# A nanobody against a Desulfovibrio S24 peptidase

An arginine, long, flexible and positively charged, sits in a helix near the C-terminus of the target, an S24 family peptidase from Desulfovibrio. The sequence used here may be a single domain of that protein.

Target: FGLNPDWLKYGVGPLYLRTEKGYCPQEAPQALAETVACYGDDFTRSTVVDVYDMACVYTDEVPRPALSVSGRVPLPQAFLRPSLQVLRLRGQAMEPLLREGAYIGVDVEDLAPVSGRTYALFAPLEGVVVRQVFLDGPQQGYVLRAQSPDYPETSLDAALLQRRMLGRVVWAFQEV

Starting binder, a 112-residue nanobody: EVQLVESGGGLVQAGGSLRLSCVASGIGARLGYMAWYRQPPGNERDWVATIDNSLTAYADSVKGRFTVSRDNAKNTLYLQMNSLEPEDTATYYCWDWDRDIWGQGTLVTVSS

Modelled complex:
Amino acid sequence: FGLNPDWLKYGVGPLYLRTEKGYCPQEAPQALAETVACYGDDFTRSTVVDVYDMACVYTDEVPRPALSVSGRVPLPQAFLRPSLQVLRLRGQAMEPLLREGAYIGVDVEDLAPVSGRTYALFAPLEGVVVRQVFLDGPQQGYVLRAQSPDYPETSLDAALLQRRMLGRVVWAFQEV
Amino acid sequence: EVQLVESGGGLVQAGGSLRLSCVASGIGARLGYMAWYRQPPGNERDWVATIDNSLTAYADSVKGRFTVSRDNAKNTLYLQMNSLEPEDTATYYCWDWDRDIWGQGTLVTVSS
């Protein structure tokens, strides 16, 4: 196949060494970097990123999420961000919008909630959860809403939400 | 500013029961991830029980005897302590993990 083995292993060079119209010759790694315009010039670039498990690791005193790497996937450059963490979604709370097993991209520097948007949050006894966040202006707080009707809403004030916020879910890809 | 105030401690005979309360006060305060700790005389604080929403967890030494619960409308955390033993003698504190604040504590003394 056209996948560059050095890219898969070390993240060096283009993701693909060969397209259907050609194979980028690999005479030397530095020469490849200097000739980014390989034959065909339509190579799609990707970066291998870590995928984190949403499971919570409890201590005797305070349960905290231990974001452990559970895998790695190649990710097209268009989905990369400087502050990206990729998680594998667990649970059915956001079905049918987001299905269990989906890969979700979380921007861990996007921490200020915007009403109606989707966020990853720490729930100490459940691990990382994904919910829509709505401003509850009369209560001066926020409502966390699942898509599934089987999951009740929860209500947090601003300090609680900020403590638990991991970041905004900015994209997902999943099997249908 | 949110403050936590425990109450309900006192002297009780072994085998007896007590219910502790922890009231969270302050504008806009809501209970988050809450825990009970206890500090026996001359010792460090030990974890007792934890509650977040309806999910609970307990230290092995109190499981089956103690029950943590909460009333969100009153911003109050409870610890029901049954079948008390002299080893349960301690100052009991509530802790708000989200805000990293502690109450002043309430003393429970269990006499033999």
């Amino acid at each position: 196949f056209g996948l560059n083995p050095d890219w898969l292993k070390y993240g060096v060079g283009p993701l693909y060494l060969r397209t259907e119209k050609g194979y980028c010759p690999q005479e030397a790694p530095q020469a490849l970097a200097e000739t980014v315009a390989c034959y065909g010039d339509d190579f799609t670039r990707s970066t291998v990123v870590d995928v984190y498990d949403m499971a919570c690791v409890y201590t005797d005193e305070v349960p905290r999420p231990a974001l452990s790497v559970s895998g790695r996937v190649p990710l097209p450059q268009a989905f990369l961000r400087p502050s990206l963490q990729v998680l594998r979604l667990r649970g059915q709370a956001m079905e049918p919008l987001l299905r269990e097993g989906a890969y979700i991209g979380v921007d861990v520097e996007d921490l200020a909630p915007v009403s109606g948007r989707t966020y990853a949050l720490f729930a100490p006894l459940e691990g990382v959860v994904v919910r829509q966040v709505f401003l509850d202006g009369p209560q001066q707080g926020y409502v966390l809403r699942a898509q599934s009707p089987d999951y009740p809403e929860t209500s947090l004030d601003a300090a609680l939400l900020q403590r638990r916020m991991l970041g905004r879910v900015v994209w997902a890809f999943q099997e249908v | 500013e949110v403050q936590l105030v425990e109450s309900g401690g006192g002297l009780v005979q072994a085998g007896g029961s007590l219910r502790l309360s922890c009231v969270a006060s302050g504008i806009g305060a809501r209970l988050g991830y809450m825990a009970w700790y206890r500090q026996p005389p001359g010792n460090e604080r030990d974890w007792v029980a934890t509650i977040d929403n309806s999910l609970t967890a307990y230290a092995d030494s109190v499981k089956g005897r103690f029950t943590v619960s909460r009333d969100n409308a009153k911003n109050t955390l409870y610890l029901q302590m049954n079948s008390l033993e002299p080893e349960d003698t301690a100052t009991y504190y509530c802790w708000d993990w989200d805000r990293d604040i502690w109450g002043q504590g309430t003393l429970v003394t269990v006499s033999s």

All structures and binding effects described here are inferred by computation, and none is observed in an experiment. Numbering runs sequentially along each chain and follows no antibody scheme.

Each step makes one or two swaps in the template, the best binder so far. The starting binder has no reliable pose on the target, so its contacts are unknown.

## The binder's CDR loops

Step 1. What happens when T56I removes a hydroxyl from CDR2 and R99V removes a positive charge from CDR3?

Prediction: The variant ranks worse. Both new side chains are hydrophobic, but no trustworthy pose emerges to show whether either meets the target.

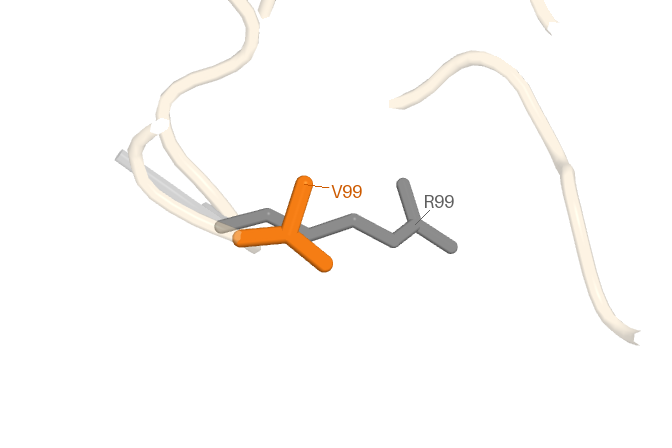
R99V, with the old binder overlaid on the new pose and no target residue near enough to draw; close-ups show old side chains in gray, new ones in orange and target residues in blue. Dashes in these pictures mark polar contacts in a single prediction; the text counts only contacts that most of the models share.

Step 2. How does the binder fare when I51Y adds an aromatic ring to CDR2 and W97I takes one from CDR3?

Prediction: The pair is predicted to be damaging. The pose stays uncertain, and the two effects cannot be separated.

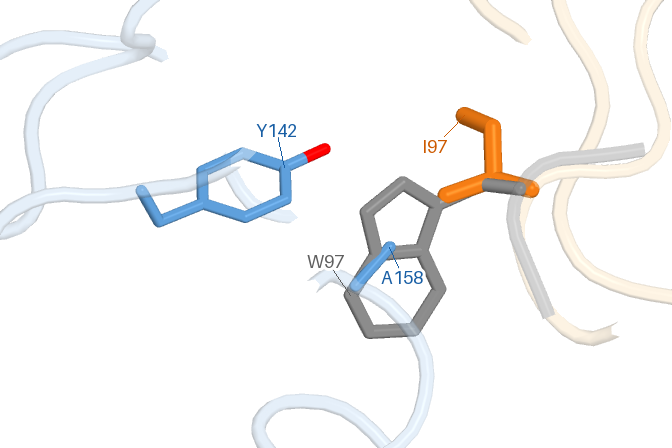
W97I with target Tyr142 and Ala158, the old binder overlaid on the new pose.

Step 3. What does R99T do alone, replacing a long, charged CDR3 side chain with a short, polar one?

Prediction: Predicted affinity falls. With no dependable placement for Thr99, contacts offer no explanation.

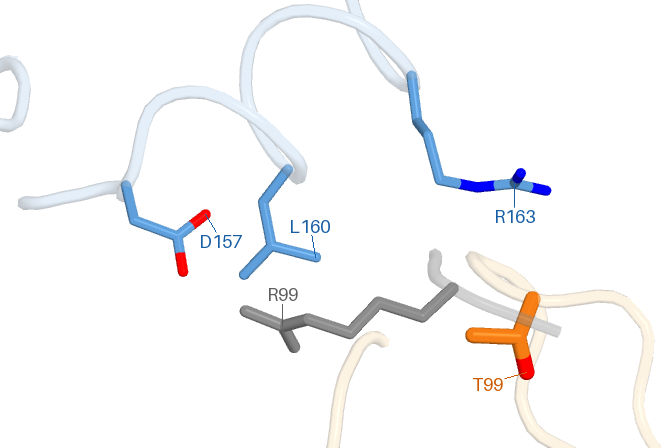
R99T with target Asp157, Leu160 and Arg163.

Step 4. What follows from D52Y, which trades a small acid in CDR2 for a large aromatic residue?

Prediction: This ranks worse. Tyrosine offers more surface to bury, but the binder still finds no convincing position.

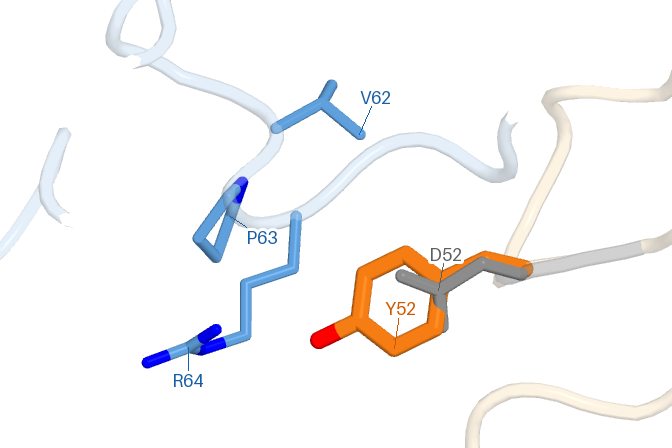
D52Y with target Val62, Pro63 and Arg64, the old binder overlaid on the new pose.

Step 5. What is the effect of G28S, which restricts the CDR1 backbone, together with D98S, which removes a CDR3 charge?

Prediction: The two serines together are predicted to be damaging. Their contacts remain unresolved.

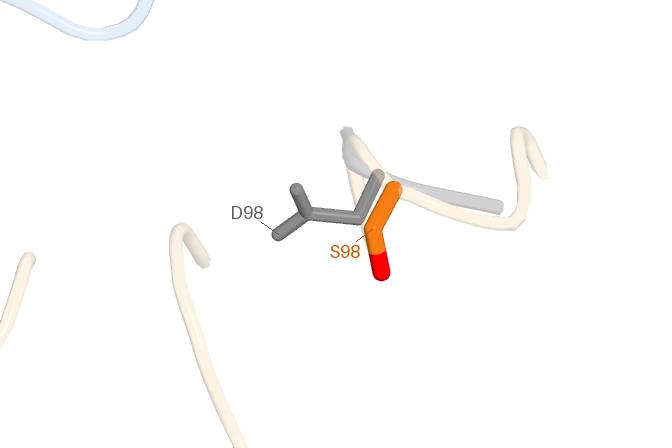
D98S, with the old binder overlaid on the new pose and no target residue within drawing range.

Step 6. How does R99T in CDR3 fare alongside A29L, which enlarges a hydrophobic side chain in CDR1?

Prediction: Predicted affinity falls and the pose remains doubtful. Leu29 does not make up for the loss seen with Thr99 alone.

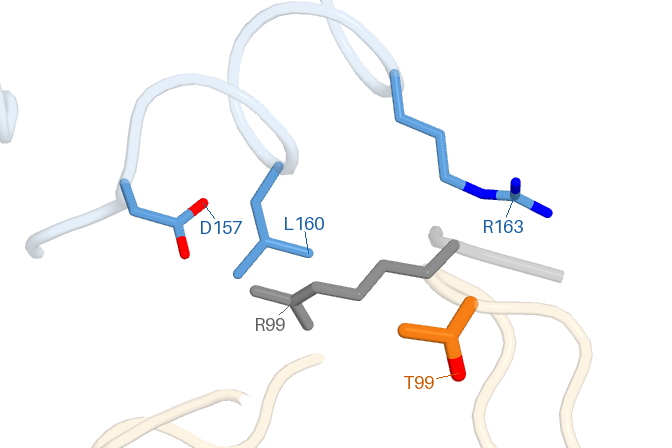
R99T with target Asp157, Leu160 and Arg163.

Step 7. What happens when R30E turns a positive charge in CDR1 negative?

Prediction: The reversal ranks worse. No credible complex forms from which to read a cause.

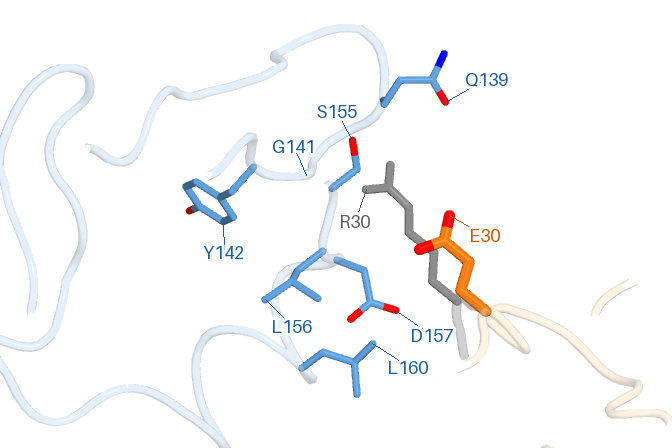
R30E with target residues including Tyr142, Ser155, Asp157 and Leu160.

Step 8. How do two conservative CDR3 swaps fare, W97Y staying aromatic and R99K staying positive?

Prediction: The combination is predicted to be damaging. Neither new residue can be placed with confidence.

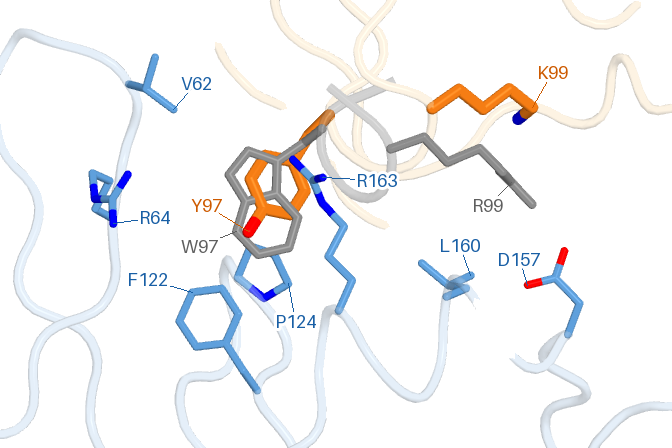
W97Y and R99K with target residues including Phe122, Pro124, Leu160 and Arg163.

Step 9. What if the smaller ring of W97Y in CDR3 comes with L55I, which moves a side-chain branch in CDR2?

Prediction: This pair also ranks worse, again without a settled pose. The starting binder remains the template.

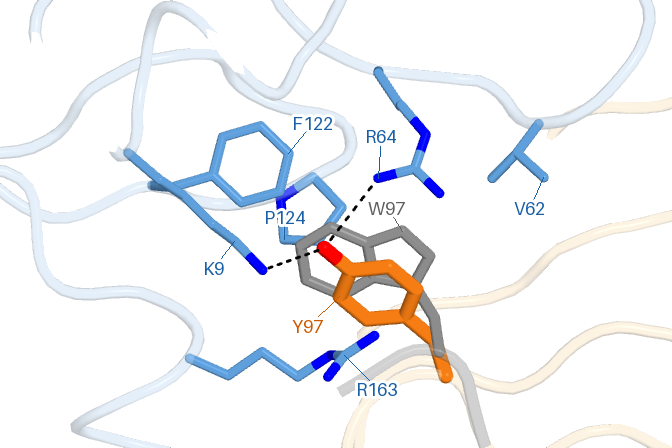
W97Y with target residues including Val62, Phe122 and Pro124.

Step 10. What does G32E do, placing an acid in CDR1 where there is no side chain?

Prediction: Predicted affinity rises sharply, and the variant becomes the template. A confident pose appears, with binder Glu32 forming a salt bridge to target Arg164. Glycine cannot pair with that positive charge, so the new carboxylate probably helps fix the binder in place.

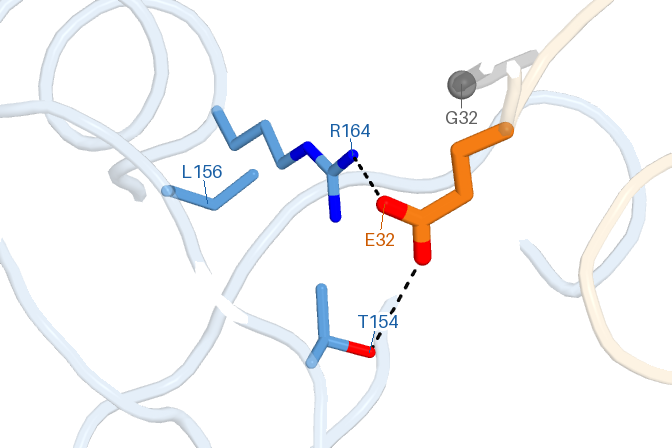
G32E with target Thr154, Leu156 and Arg164, the old binder overlaid on the new pose.

## Around target Arg164 and Pro124

Step 11. Binder Glu32 pairs with target Arg164, while binder Trp97 rests against target Pro65, Phe122, Ala123 and Pro124. What happens when E32D and W97Y make both smaller?

Prediction: The variant ranks far worse, and the pose becomes unreliable. Either a shorter acid or a smaller ring could be responsible, and this step cannot distinguish them.

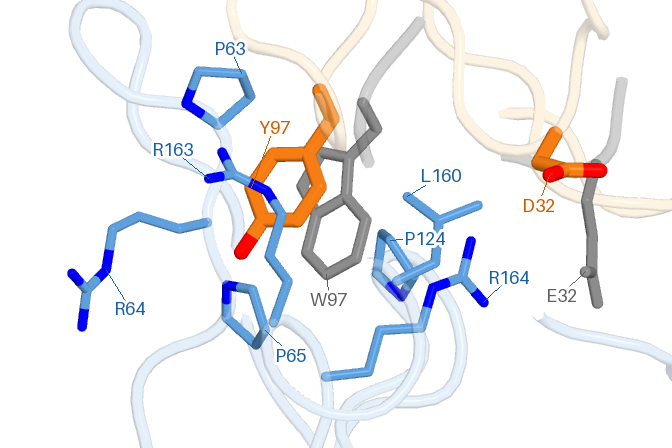
E32D and W97Y with target residues including Pro65, Pro124 and Arg164.

Step 12. What does E32D do alone, shortening by one carbon the acid that pairs with target Arg164?

Prediction: The swap is predicted to be tolerated, ranking about level with the template, which keeps Glu32. Asp32 preserves the salt bridge, although binder Tyr33 loses its hydrogen bond to target Arg164. The flexible arginine can apparently meet an acid of either length, which casts suspicion on W97Y in step 11.

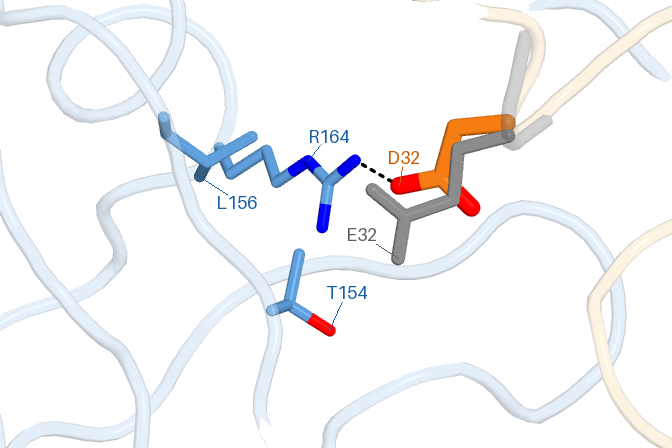
E32D with target Thr154, Leu156 and Arg164.

Step 13. Binder Trp97 covers target Pro65 and Phe122 to Pro124, and binder Arg99 lies against target Leu160. How do W97Y and R99L fare together?

Prediction: Predicted affinity falls steeply, and no dependable pose remains. Leucine might seem a natural partner for target Leu160, but its own effect cannot be told apart from that of Tyr97.

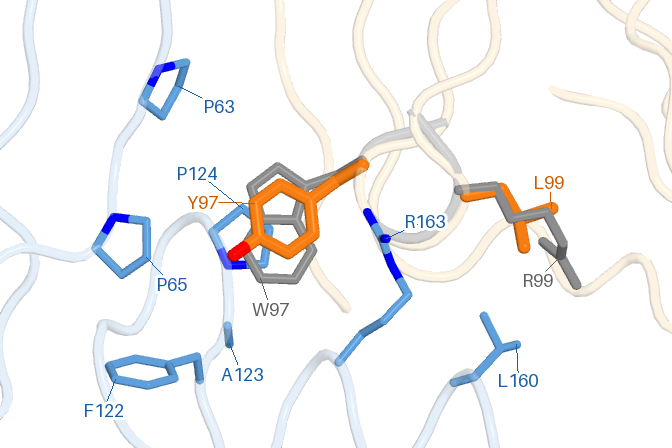
W97Y and R99L with target residues including Phe122, Pro124 and Leu160, the variant overlaid on the earlier design's pose.

Step 14. What happens when E32S replaces the acid paired with target Arg164 by a small hydroxyl side chain?

Prediction: This is predicted to be severely damaging, and confidence in the pose is lost. Serine can make hydrogen bonds but is neutral and short, so polarity alone seems insufficient.

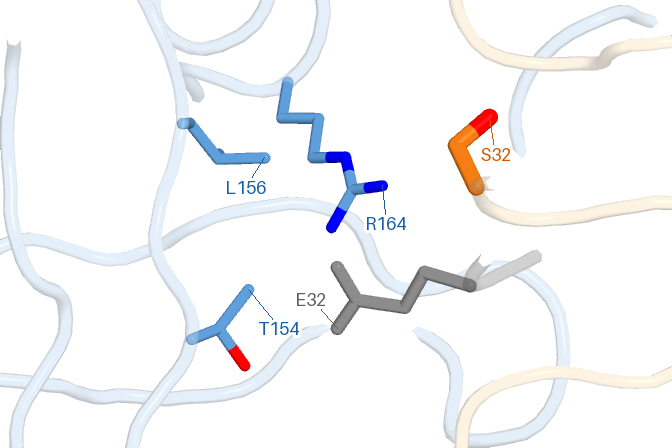
E32S with target Thr154, Leu156 and Arg164.

Step 15. What about E32T, which replaces the same partner of target Arg164 with a branched hydroxyl side chain?

Prediction: It ranks far worse, with no secure pose. Glycine, serine and threonine all trail the two acids here, suggesting that negative charge matters more than exact length.

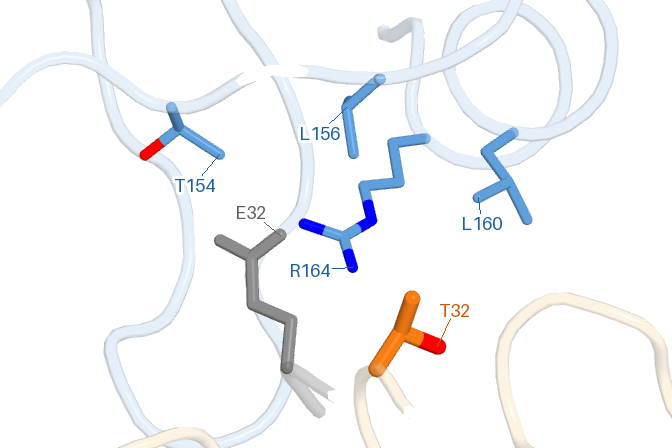
E32T with target Thr154, Leu156, Leu160 and Arg164.

Step 16. What does W97Y do alone to the residue that lies against target Pro65, Phe122, Ala123 and Pro124?

Prediction: Predicted affinity falls heavily and the pose turns uncertain. Tryptophan's broad double ring probably covers this nonpolar patch in a way that tyrosine's single ring and polar tip cannot. This swap could by itself account for the losses in steps 11 and 13.

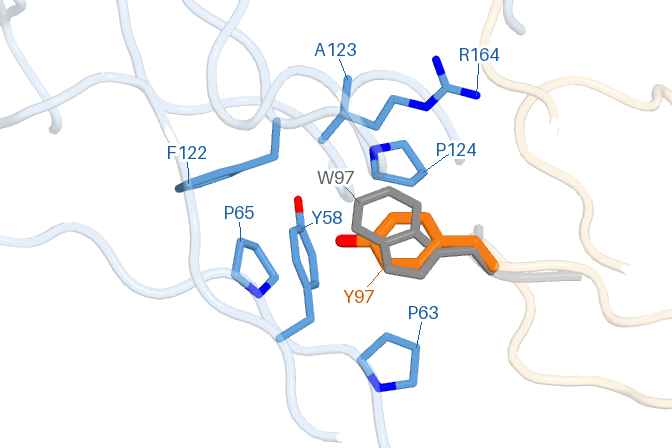
W97Y with target residues including Pro65, Phe122, Ala123 and Pro124.

Step 17. Binder Arg30 only grazes target Ser155, and binder Glu32 pairs with target Arg164. What happens when R30N and E32D shorten both?

Prediction: The pair is predicted to be strongly advantageous and becomes the template. Asn30 settles against target Leu160, and Asp32 keeps the salt bridge. Binder Trp47, in the framework, exchanges contact with target Asp60 for Val62, and binder Asp52 now touches target Glu126. The hydrogen bond from binder Tyr33 to target Arg164 is again lost.

Since E32D alone changes little, the gain points to R30N, at least alongside Asp32. A compact, neutral residue may fit better beside a helix that carries target Arg163 and Arg164. Simply removing Arg30 is not always enough: R30E ranks worse in step 7, where the binder has no acid at position 32.

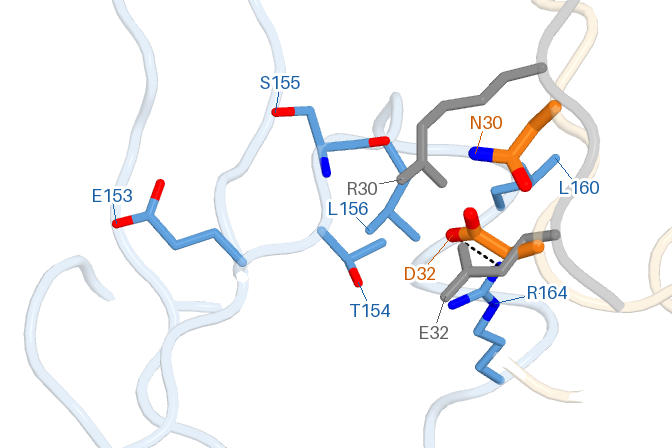
R30N and E32D with target residues including Ser155, Leu160 and Arg164.

## The whole interface

The best design overall comes from step 17. It differs from the start by R30N and G32D, ranks far better and has a confidently predicted interface.

Final binder: EVQLVESGGGLVQAGGSLRLSCVASGIGANLDYMAWYRQPPGNERDWVATIDNSLTAYADSVKGRFTVSRDNAKNTLYLQMNSLEPEDTATYYCWDWDRDIWGQGTLVTVSS

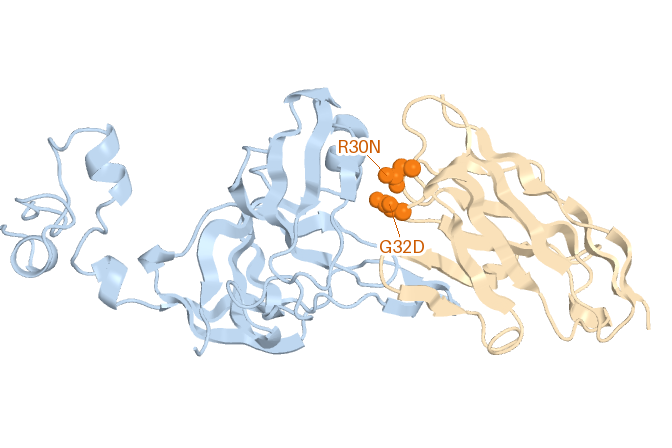
The final complex, with the target in pale blue, the binder in pale orange and the side chains that differ from the start as orange spheres.

At the target's helix, the predictions favor an acid at binder position 32 to pair with Arg164. Aspartate and glutamate both serve, while glycine, serine and threonine are best avoided. Binder Asp98 also forms a salt bridge with that arginine. Target Leu160 is met by binder Asp98, Arg99 and Asn30, the last preferred over arginine when Asp32 is present.

On the nonpolar patch of target Pro65 and Phe122 to Pro124, the predictions favor keeping binder Trp97, since even tyrosine is costly. Binder Tyr33 adds aromatic contact with target Ala123, Pro124 and Arg164, and binder Trp47 covers target Val62 and Pro63.

In CDR2, binder Thr50, Asp52, Leu55 and Ala57 gather around target Leu125. Asp52 hydrogen-bonds to the backbone of target Leu125 and Glu126, despite lying near the like charge of Glu126. No CDR2 swap is tried on a confidently placed binder, so preferences there remain open.

Above all, the predictions favor a negative charge at binder position 32, a tryptophan at 97 and a compact asparagine at 30.